# Mutating a nanobody against ribosomal protein S30

Target, 30S ribosomal protein S30 from Colwellia sp. MT41: MKIKISGHHVEITEGIKQSIENKFAKISKHYPSIMTLNSTITVEPHIQKLEVTTLYEGEKVTVNASDKQLYVAIAKVAKKLQVALARRKGVLSAKFNNKFVVQQTDLSQLS

Starting nanobody (VHH): EVQLVESGGGLVQAGGSLRLSCVASGISVSSFAWAWYRQPPGNERDWVATITSKKLWYADSVKGRFTVSRDNAKNTLYLQMNSLEPEDTATYYCWDMFRNIWGQGTLVTVSS

Predicted structure:
Amino acid sequence: MKIKISGHHVEITEGIKQSIENKFAKISKHYPSIMTLNSTITVEPHIQKLEVTTLYEGEKVTVNASDKQLYVAIAKVAKKLQVALARRKGVLSAKFNNKFVVQQTDLSQLS
Amino acid sequence: EVQLVESGGGLVQAGGSLRLSCVASGISVSSFAWAWYRQPPGNERDWVATITSKKLWYADSVKGRFTVSRDNAKNTLYLQMNSLEPEDTATYYCWDMFRNIWGQGTLVTVSS
Repeated sequence: MKIKISGHHVEITEGIKQSIENKFAKISKHYPSIMTLNSTITVEPHIQKLEVTTLYEGEKVTVNASDKQLYVAIAKVAKKLQVALARRKGVLSAKFNNKFVVQQTDLSQLS
Repeated sequence: EVQLVESGGGLVQAGGSLRLSCVASGISVSSFAWAWYRQPPGNERDWVATITSKKLWYADSVKGRFTVSRDNAKNTLYLQMNSLEPEDTATYYCWDMFRNIWGQGTLVTVSS
């Protein structure tokens, strides 16, 4: 998984890149079909904003978070992304389970 | 392992100047963004200034009087305070905006 990082009002250092990569390592492991994450960091005097966009199973997923410190904003975004990806995965599983329920209902009607 | 140590505080007459230093160890002052905050006696911490590689911001109450800077070779963040007023009396903290690391603070007292 490749992580592209851009910054507004700040240059992206290797330390920032490594912190983002470390926080997203679980997502890379559990969602290997994700090829690229696009990350944007915006610094304001009191608040750090992070937005991450990716493509998962044909759907564009965008999450964002803010905090007084970047390290927490990264953790919040990583958690929000994991929740959003898990929800998309659950929708696919629910469609499979709905096919089973429909088939079972049809069998009950025939019996 | 990561430490921030402020120094340079003290007693000064109104209209005077002080330069505060924040020496970092275990982390670079160029790593992301850094701030100075101050805590007046009996009050909450107030934002003073923020510095990144590209931008400087100051609270309205200190614009034109305070200047923040960095010395990457000494791994030190500075706050130059000029034209000090009694309301600038506070404990001053440097803050690492990346990892939420605060120094212990340095007391500045401005007498009238």

The site combined target loop residues (H9–E11, T13, P45, H46, K68, Q69), strand residues (I41–E44, Q48) and helix residues (G15, I16, S19, L70, Y71, I74). The nanobody met it with all three complementarity-determining regions (CDRs) and framework residue W47. Numbering is sequential along each chain and follows no antibody scheme. All structures and effects on binding were computed, not measured.

## Trial 1: S53R

Binder S53, in CDR2, lay against target E11 and hydrogen-bonded to its backbone. With arginine there, the design ranked worse than the start. R53 formed a salt bridge with E11, but the backbone bond disappeared and binder T52 lost target V10. The charge pair probably did not repay the loss of close fit.

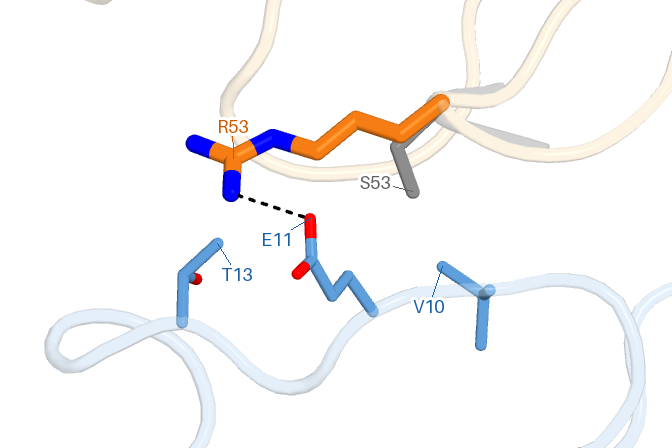
S53R beside target V10, E11 and T13, with the old side chain gray, the new one orange and target residues blue. Only one of the repeated predictions is pictured each time, with dashes for its possible hydrogen bonds; the text counts only contacts that most of the models share.

## Trial 2: W57E

Binder W57, in CDR2, covered target H9, V43 and P45. Glutamate was predicted to diminish binding greatly. The complex could not be modelled reliably, but a small charged group was presumably a poor substitute for a broad ring on this largely nonpolar surface.

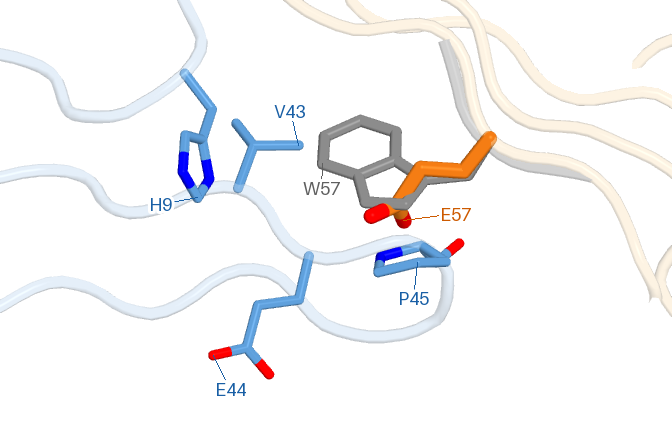
W57E laid onto the earlier design's pose, with target H9, V43, E44 and P45.

## Trial 3: F32Y+T52S

Binder F32, in CDR1, sat in a pocket formed by target V10, I16, I41, V43, Q48 and L70. Binder T52, in CDR2, hydrogen-bonded to the backbone of target H9 and touched V10 and V43. The pair came out ahead in the prediction and became the running best.

Y32 kept the pocket contacts and added a hydrogen bond to Q48, while S52 gave up only V43. Tyrosine plausibly suited a greasy pocket with a polar edge, although the gain could not be assigned to either mutation alone.

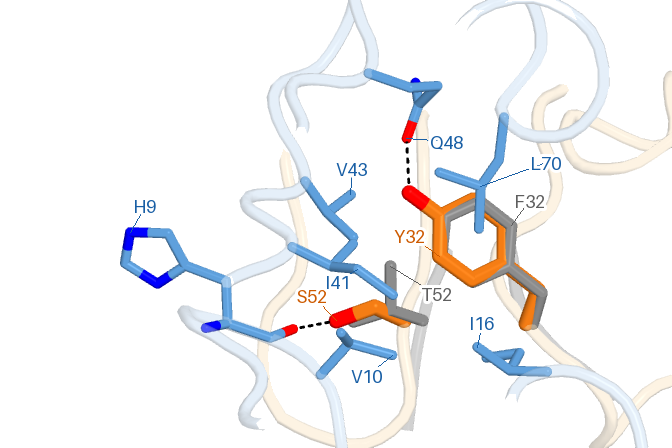
F32Y+T52S with target H9, V10, I16, V43, Q48 and L70.

## Trial 4: Y32W+F98D

Binder Y32 filled the pocket, while F98, in CDR3, rested on target S19 and L70 and shared a backbone hydrogen bond with Y71. Predicted affinity was far lower after the double mutation, and no dependable binding geometry emerged. Crowding in the pocket, a charge beside L70, or both could have been responsible.

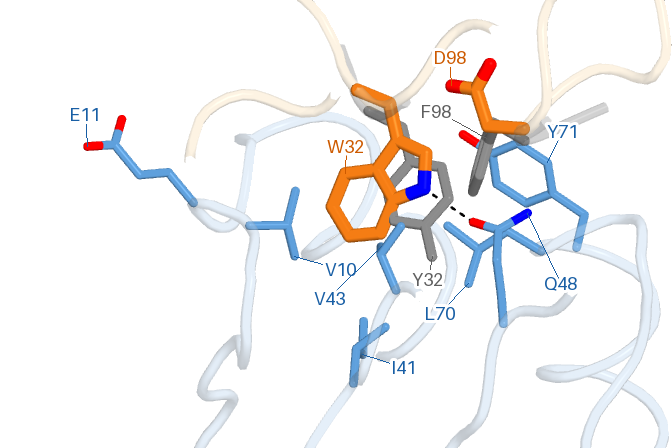
Y32W+F98D with target V10, I41, V43, Q48, L70 and Y71.

## Trial 5: F98R

Arginine replaced binder F98, whose ring lay over target S19 and L70. The variant ranked far worse than the running best and could not be placed on the target with confidence. Arginine has the same backbone groups to offer target Y71, so the loss suggested that the nonpolar ring itself mattered.

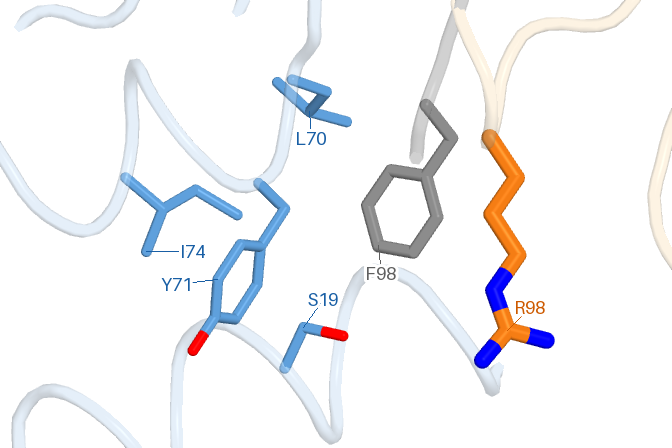
F98R with target S19, L70, Y71 and I74.

## Trial 6: Y32T

Binder Y32, which spanned the pocket and bonded to target Q48, was shortened to threonine. This was predicted to be very harmful. T32 made no lasting contact, and binder S52 lost target V10. New contacts elsewhere, including binder W57 with target E44 and binder F98 with target I74, apparently could not make up for a vacant pocket.

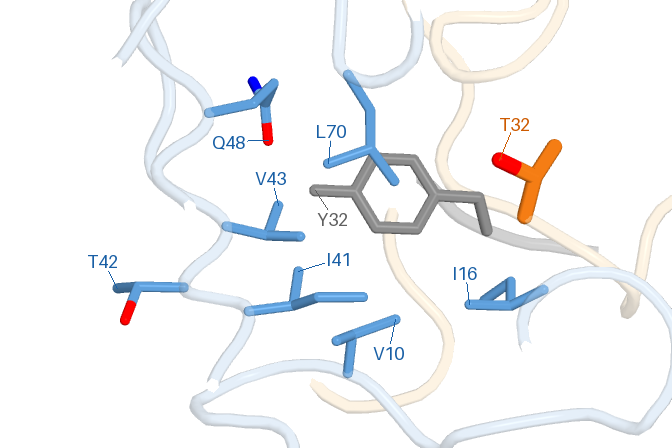
Y32T among target V10, I16, I41, V43, Q48 and L70.

## Trial 7: S52D

Binder S52 touched target V10 and hydrogen-bonded to the H9 backbone. Aspartate came out far behind in the prediction, with no trustworthy model of the complex. A carboxylate is costly to bury and cannot donate a hydrogen bond as a hydroxyl can, which may explain the result.

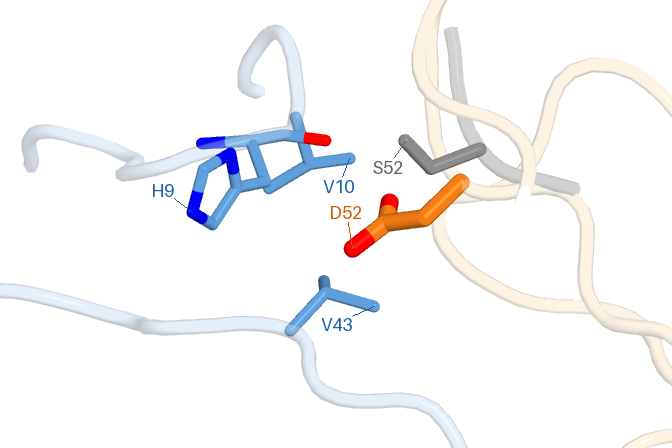
S52D laid onto the earlier design's pose, with target H9, V10 and V43.

## Trial 8: Y32D+F98V

Both binder rings were replaced: Y32 in the pocket, and F98 on target S19 and L70. The design ranked far worse, and its position on the target was uncertain. A charge facing nonpolar residues and reduced cover for L70 were both plausible causes, which this trial could not separate.

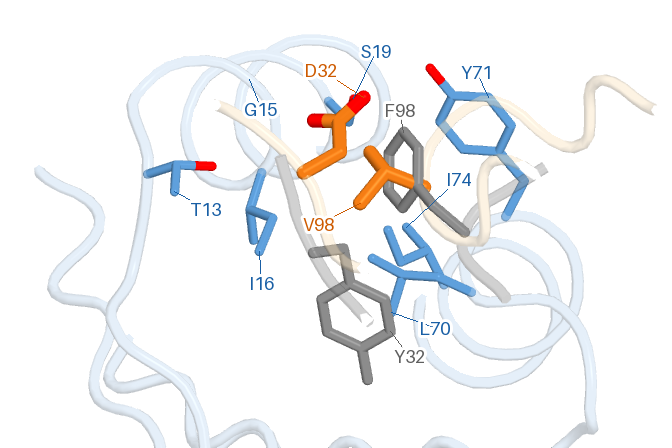
Y32D+F98V with target T13, I16, S19, L70 and Y71.

## Trial 9: S31N

Binder S31, in CDR1, held target T13 through a backbone hydrogen bond. Asparagine was predicted to boost binding, and the running best now carried S31N+F32Y+T52S. N31 kept the backbone bond and also bonded to T13 through its side chain. The longer amide probably reached a polar partner that serine had left unused.

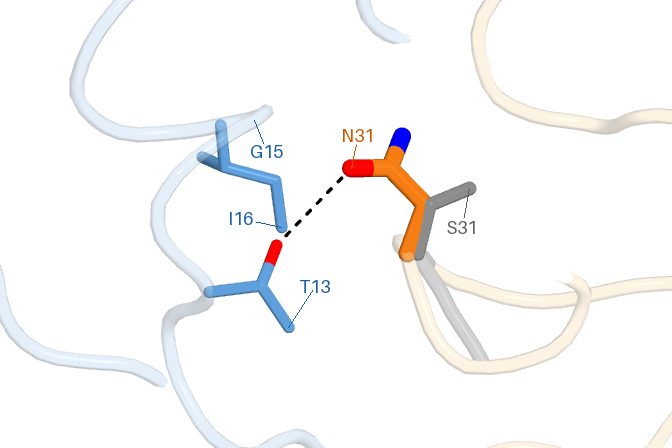
S31N beside target T13, G15 and I16.

## Trial 10: R99Y

Binder R99, in CDR3, leaned against target Y71. With tyrosine in its place, predicted affinity was lower than for the running best. Y99 still touched Y71, so the contacts did not explain the decline.

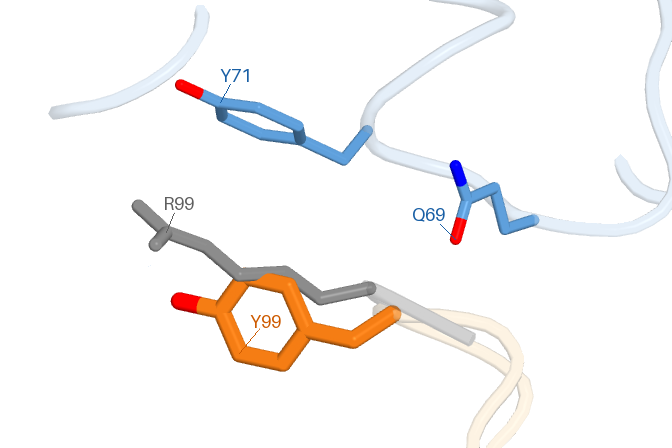
R99Y beside target Q69 and Y71.

## Trial 11: S30Q+F98I

Binder S30, in CDR1, only grazed target T13, whereas F98 lay on target S19 and L70. Together the mutations were predicted to diminish binding sharply. Q30 found no regular partner. I98 kept the backbone bond to target Y71, but its side chain now met I16 and Y71. A branched chain may have fitted less well than a flat ring, though a cost from S30Q could not be excluded.

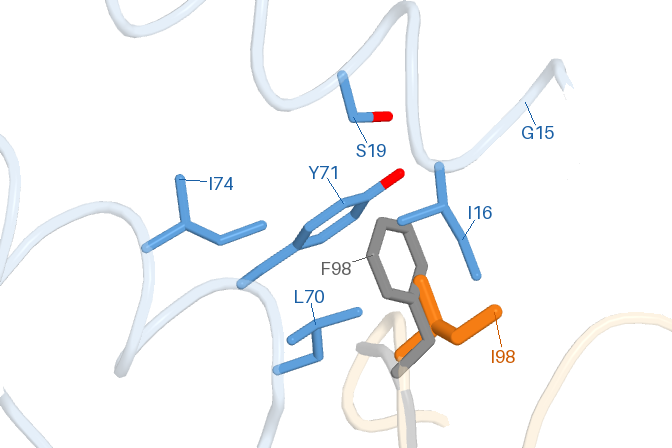
F98I with target G15, I16, S19, L70, Y71 and I74.

## Trial 12: Y32M

Methionine took the place of binder Y32 in the pocket around target V10, V43 and L70. The variant fell far behind in the prediction. M32 did not settle against the target, and binder N31 lost its hydrogen bonds to target T13, although binder T50 gained one to the target P45 backbone. Hydrophobicity alone seemed insufficient, and the rigid ring may also have steadied CDR1.

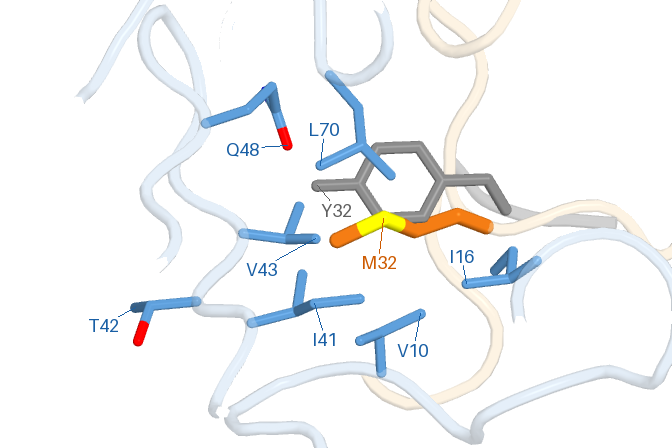
Y32M among target V10, I16, I41, V43, Q48 and L70.

## Trial 13: Y32W

Binder Y32, seated in the pocket and bonded to target Q48, became tryptophan, this time with no second mutation. Predicted affinity was much lower.

W32 retained most pocket contacts, hydrogen-bonded to Q48 and also reached target I12. Binder T50 and M97 gained contacts too, but N31 lost its side-chain bond to target T13. The larger ring may have displaced CDR1, though the contacts only partly explained so large a drop.

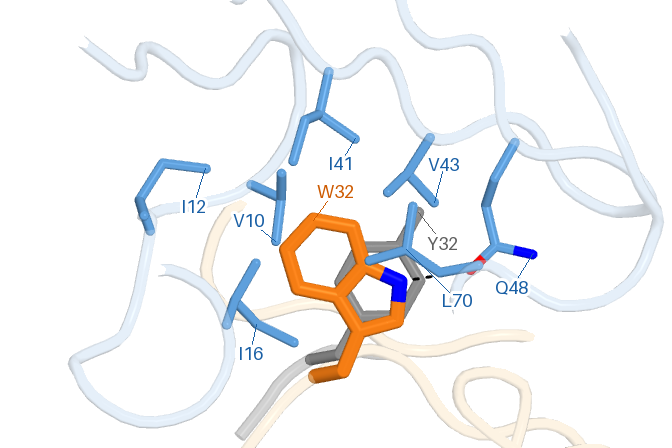
Y32W among target V10, I12, I16, V43, Q48 and L70.

## Trial 14: N31V+Y32N

Binder N31 hydrogen-bonded to target T13, and its neighbour Y32 occupied the pocket. Changing both was predicted to be highly harmful. V31 merely touched T13, N32 had no persistent contact, and binder F98 lost its backbone bond to target Y71. Binder W47 and T50 gained bonds to the target P45 backbone, but the loosening of CDR1 probably outweighed them.

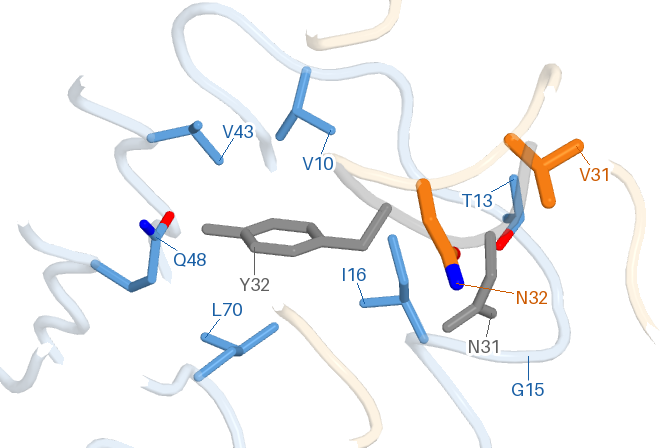
N31V+Y32N with target V10, T13, I16, V43, Q48 and L70.

## Trial 15: Y32L+S53N

Binder Y32 reached across the pocket, and S53 bonded to the backbone of target E11. This pair ranked far worse than the running best. L32 touched only target I16, while N53 preserved serine's contacts. Binder K54 lost target E11, and binder R99 lost target Y71, despite some gains elsewhere. An underfilled pocket was the likelier cause, although neither mutation was tried alone.

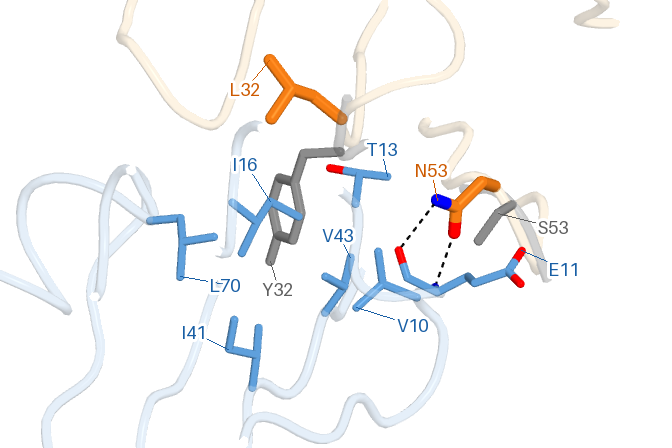
Y32L+S53N with target V10, E11, I16, V43 and L70.

## Trial 16: S52N

Binder S52, next to target V10 and bonded to the H9 backbone, became asparagine. A large fall in affinity was predicted. N52 kept the H9 bond but left V10, and neighbouring binder S53 lost its hold on target E11. As with aspartate, the side chain was probably too large for the spot where CDR2 ran closely along the target loop.

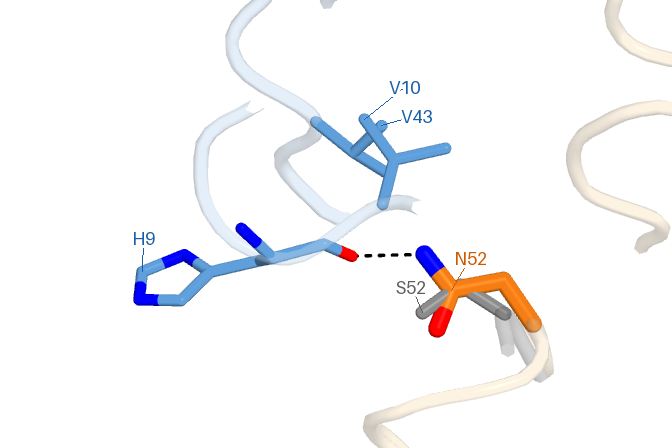
S52N beside target H9, V10 and V43.

## Trial 17: Y32F+K55R

Binder Y32 bonded to target Q48 from within the pocket, and K55, in CDR2, lay against target H9. The combination was predicted to be harmless, ranking about level with the running best, which was retained.

F32 stayed in the pocket but lost the Q48 hydrogen bond and contact with target I41, while R55 added a hydrogen bond to H9. The effects may have cancelled, or both may have been small.

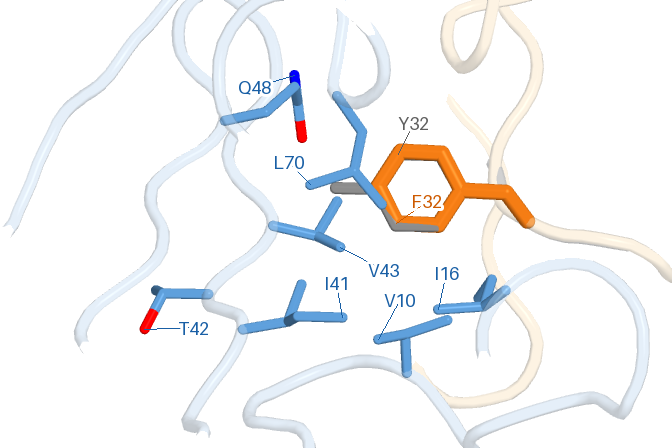
Y32F among target V10, I16, I41, V43, Q48 and L70.

## The final design and what the target wants

The overall best design carried S31N+F32Y+T52S: EVQLVESGGGLVQAGGSLRLSCVASGISVSNYAWAWYRQPPGNERDWVATISSKKLWYADSVKGRFTVSRDNAKNTLYLQMNSLEPEDTATYYCWDMFRNIWGQGTLVTVSS

It ranked far better than the start, and its interface was predicted with confidence.

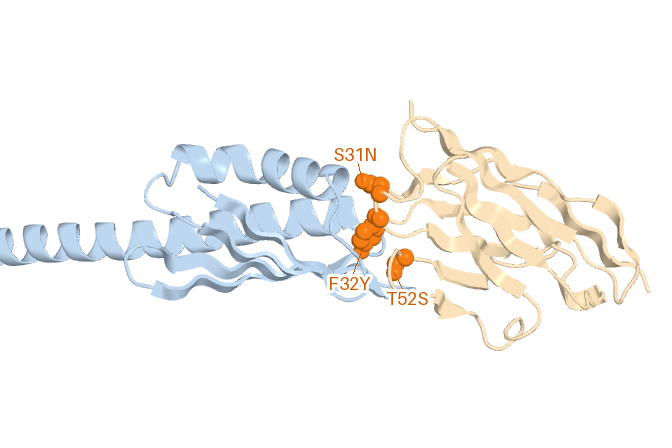
The final complex, with the target pale blue, the binder pale orange and the side chains from S31N+F32Y+T52S as orange spheres.

The predictions favored a single six-membered aromatic ring at binder position 32, in the pocket lined by target V10, I16, I41, V43 and L70. Tyrosine also bonded to Q48, and phenylalanine was comparable when paired with K55R. Every design with a nonaromatic residue or tryptophan there ranked far worse. Next door, asparagine was favored at position 31, bonding to target T13.

In CDR2, the predictions favored small hydroxyl side chains at 52 and 53, along the backbone of target H9–E11, and tryptophan at 57 over target H9, V43 and P45. In CDR3, they favored phenylalanine at 98 against target S19 and L70, and arginine over tyrosine at 99. They argued against replacing the interface rings with charged residues, putting aspartate or asparagine at 52, or trading the backbone hydrogen bond at 53 for a salt bridge.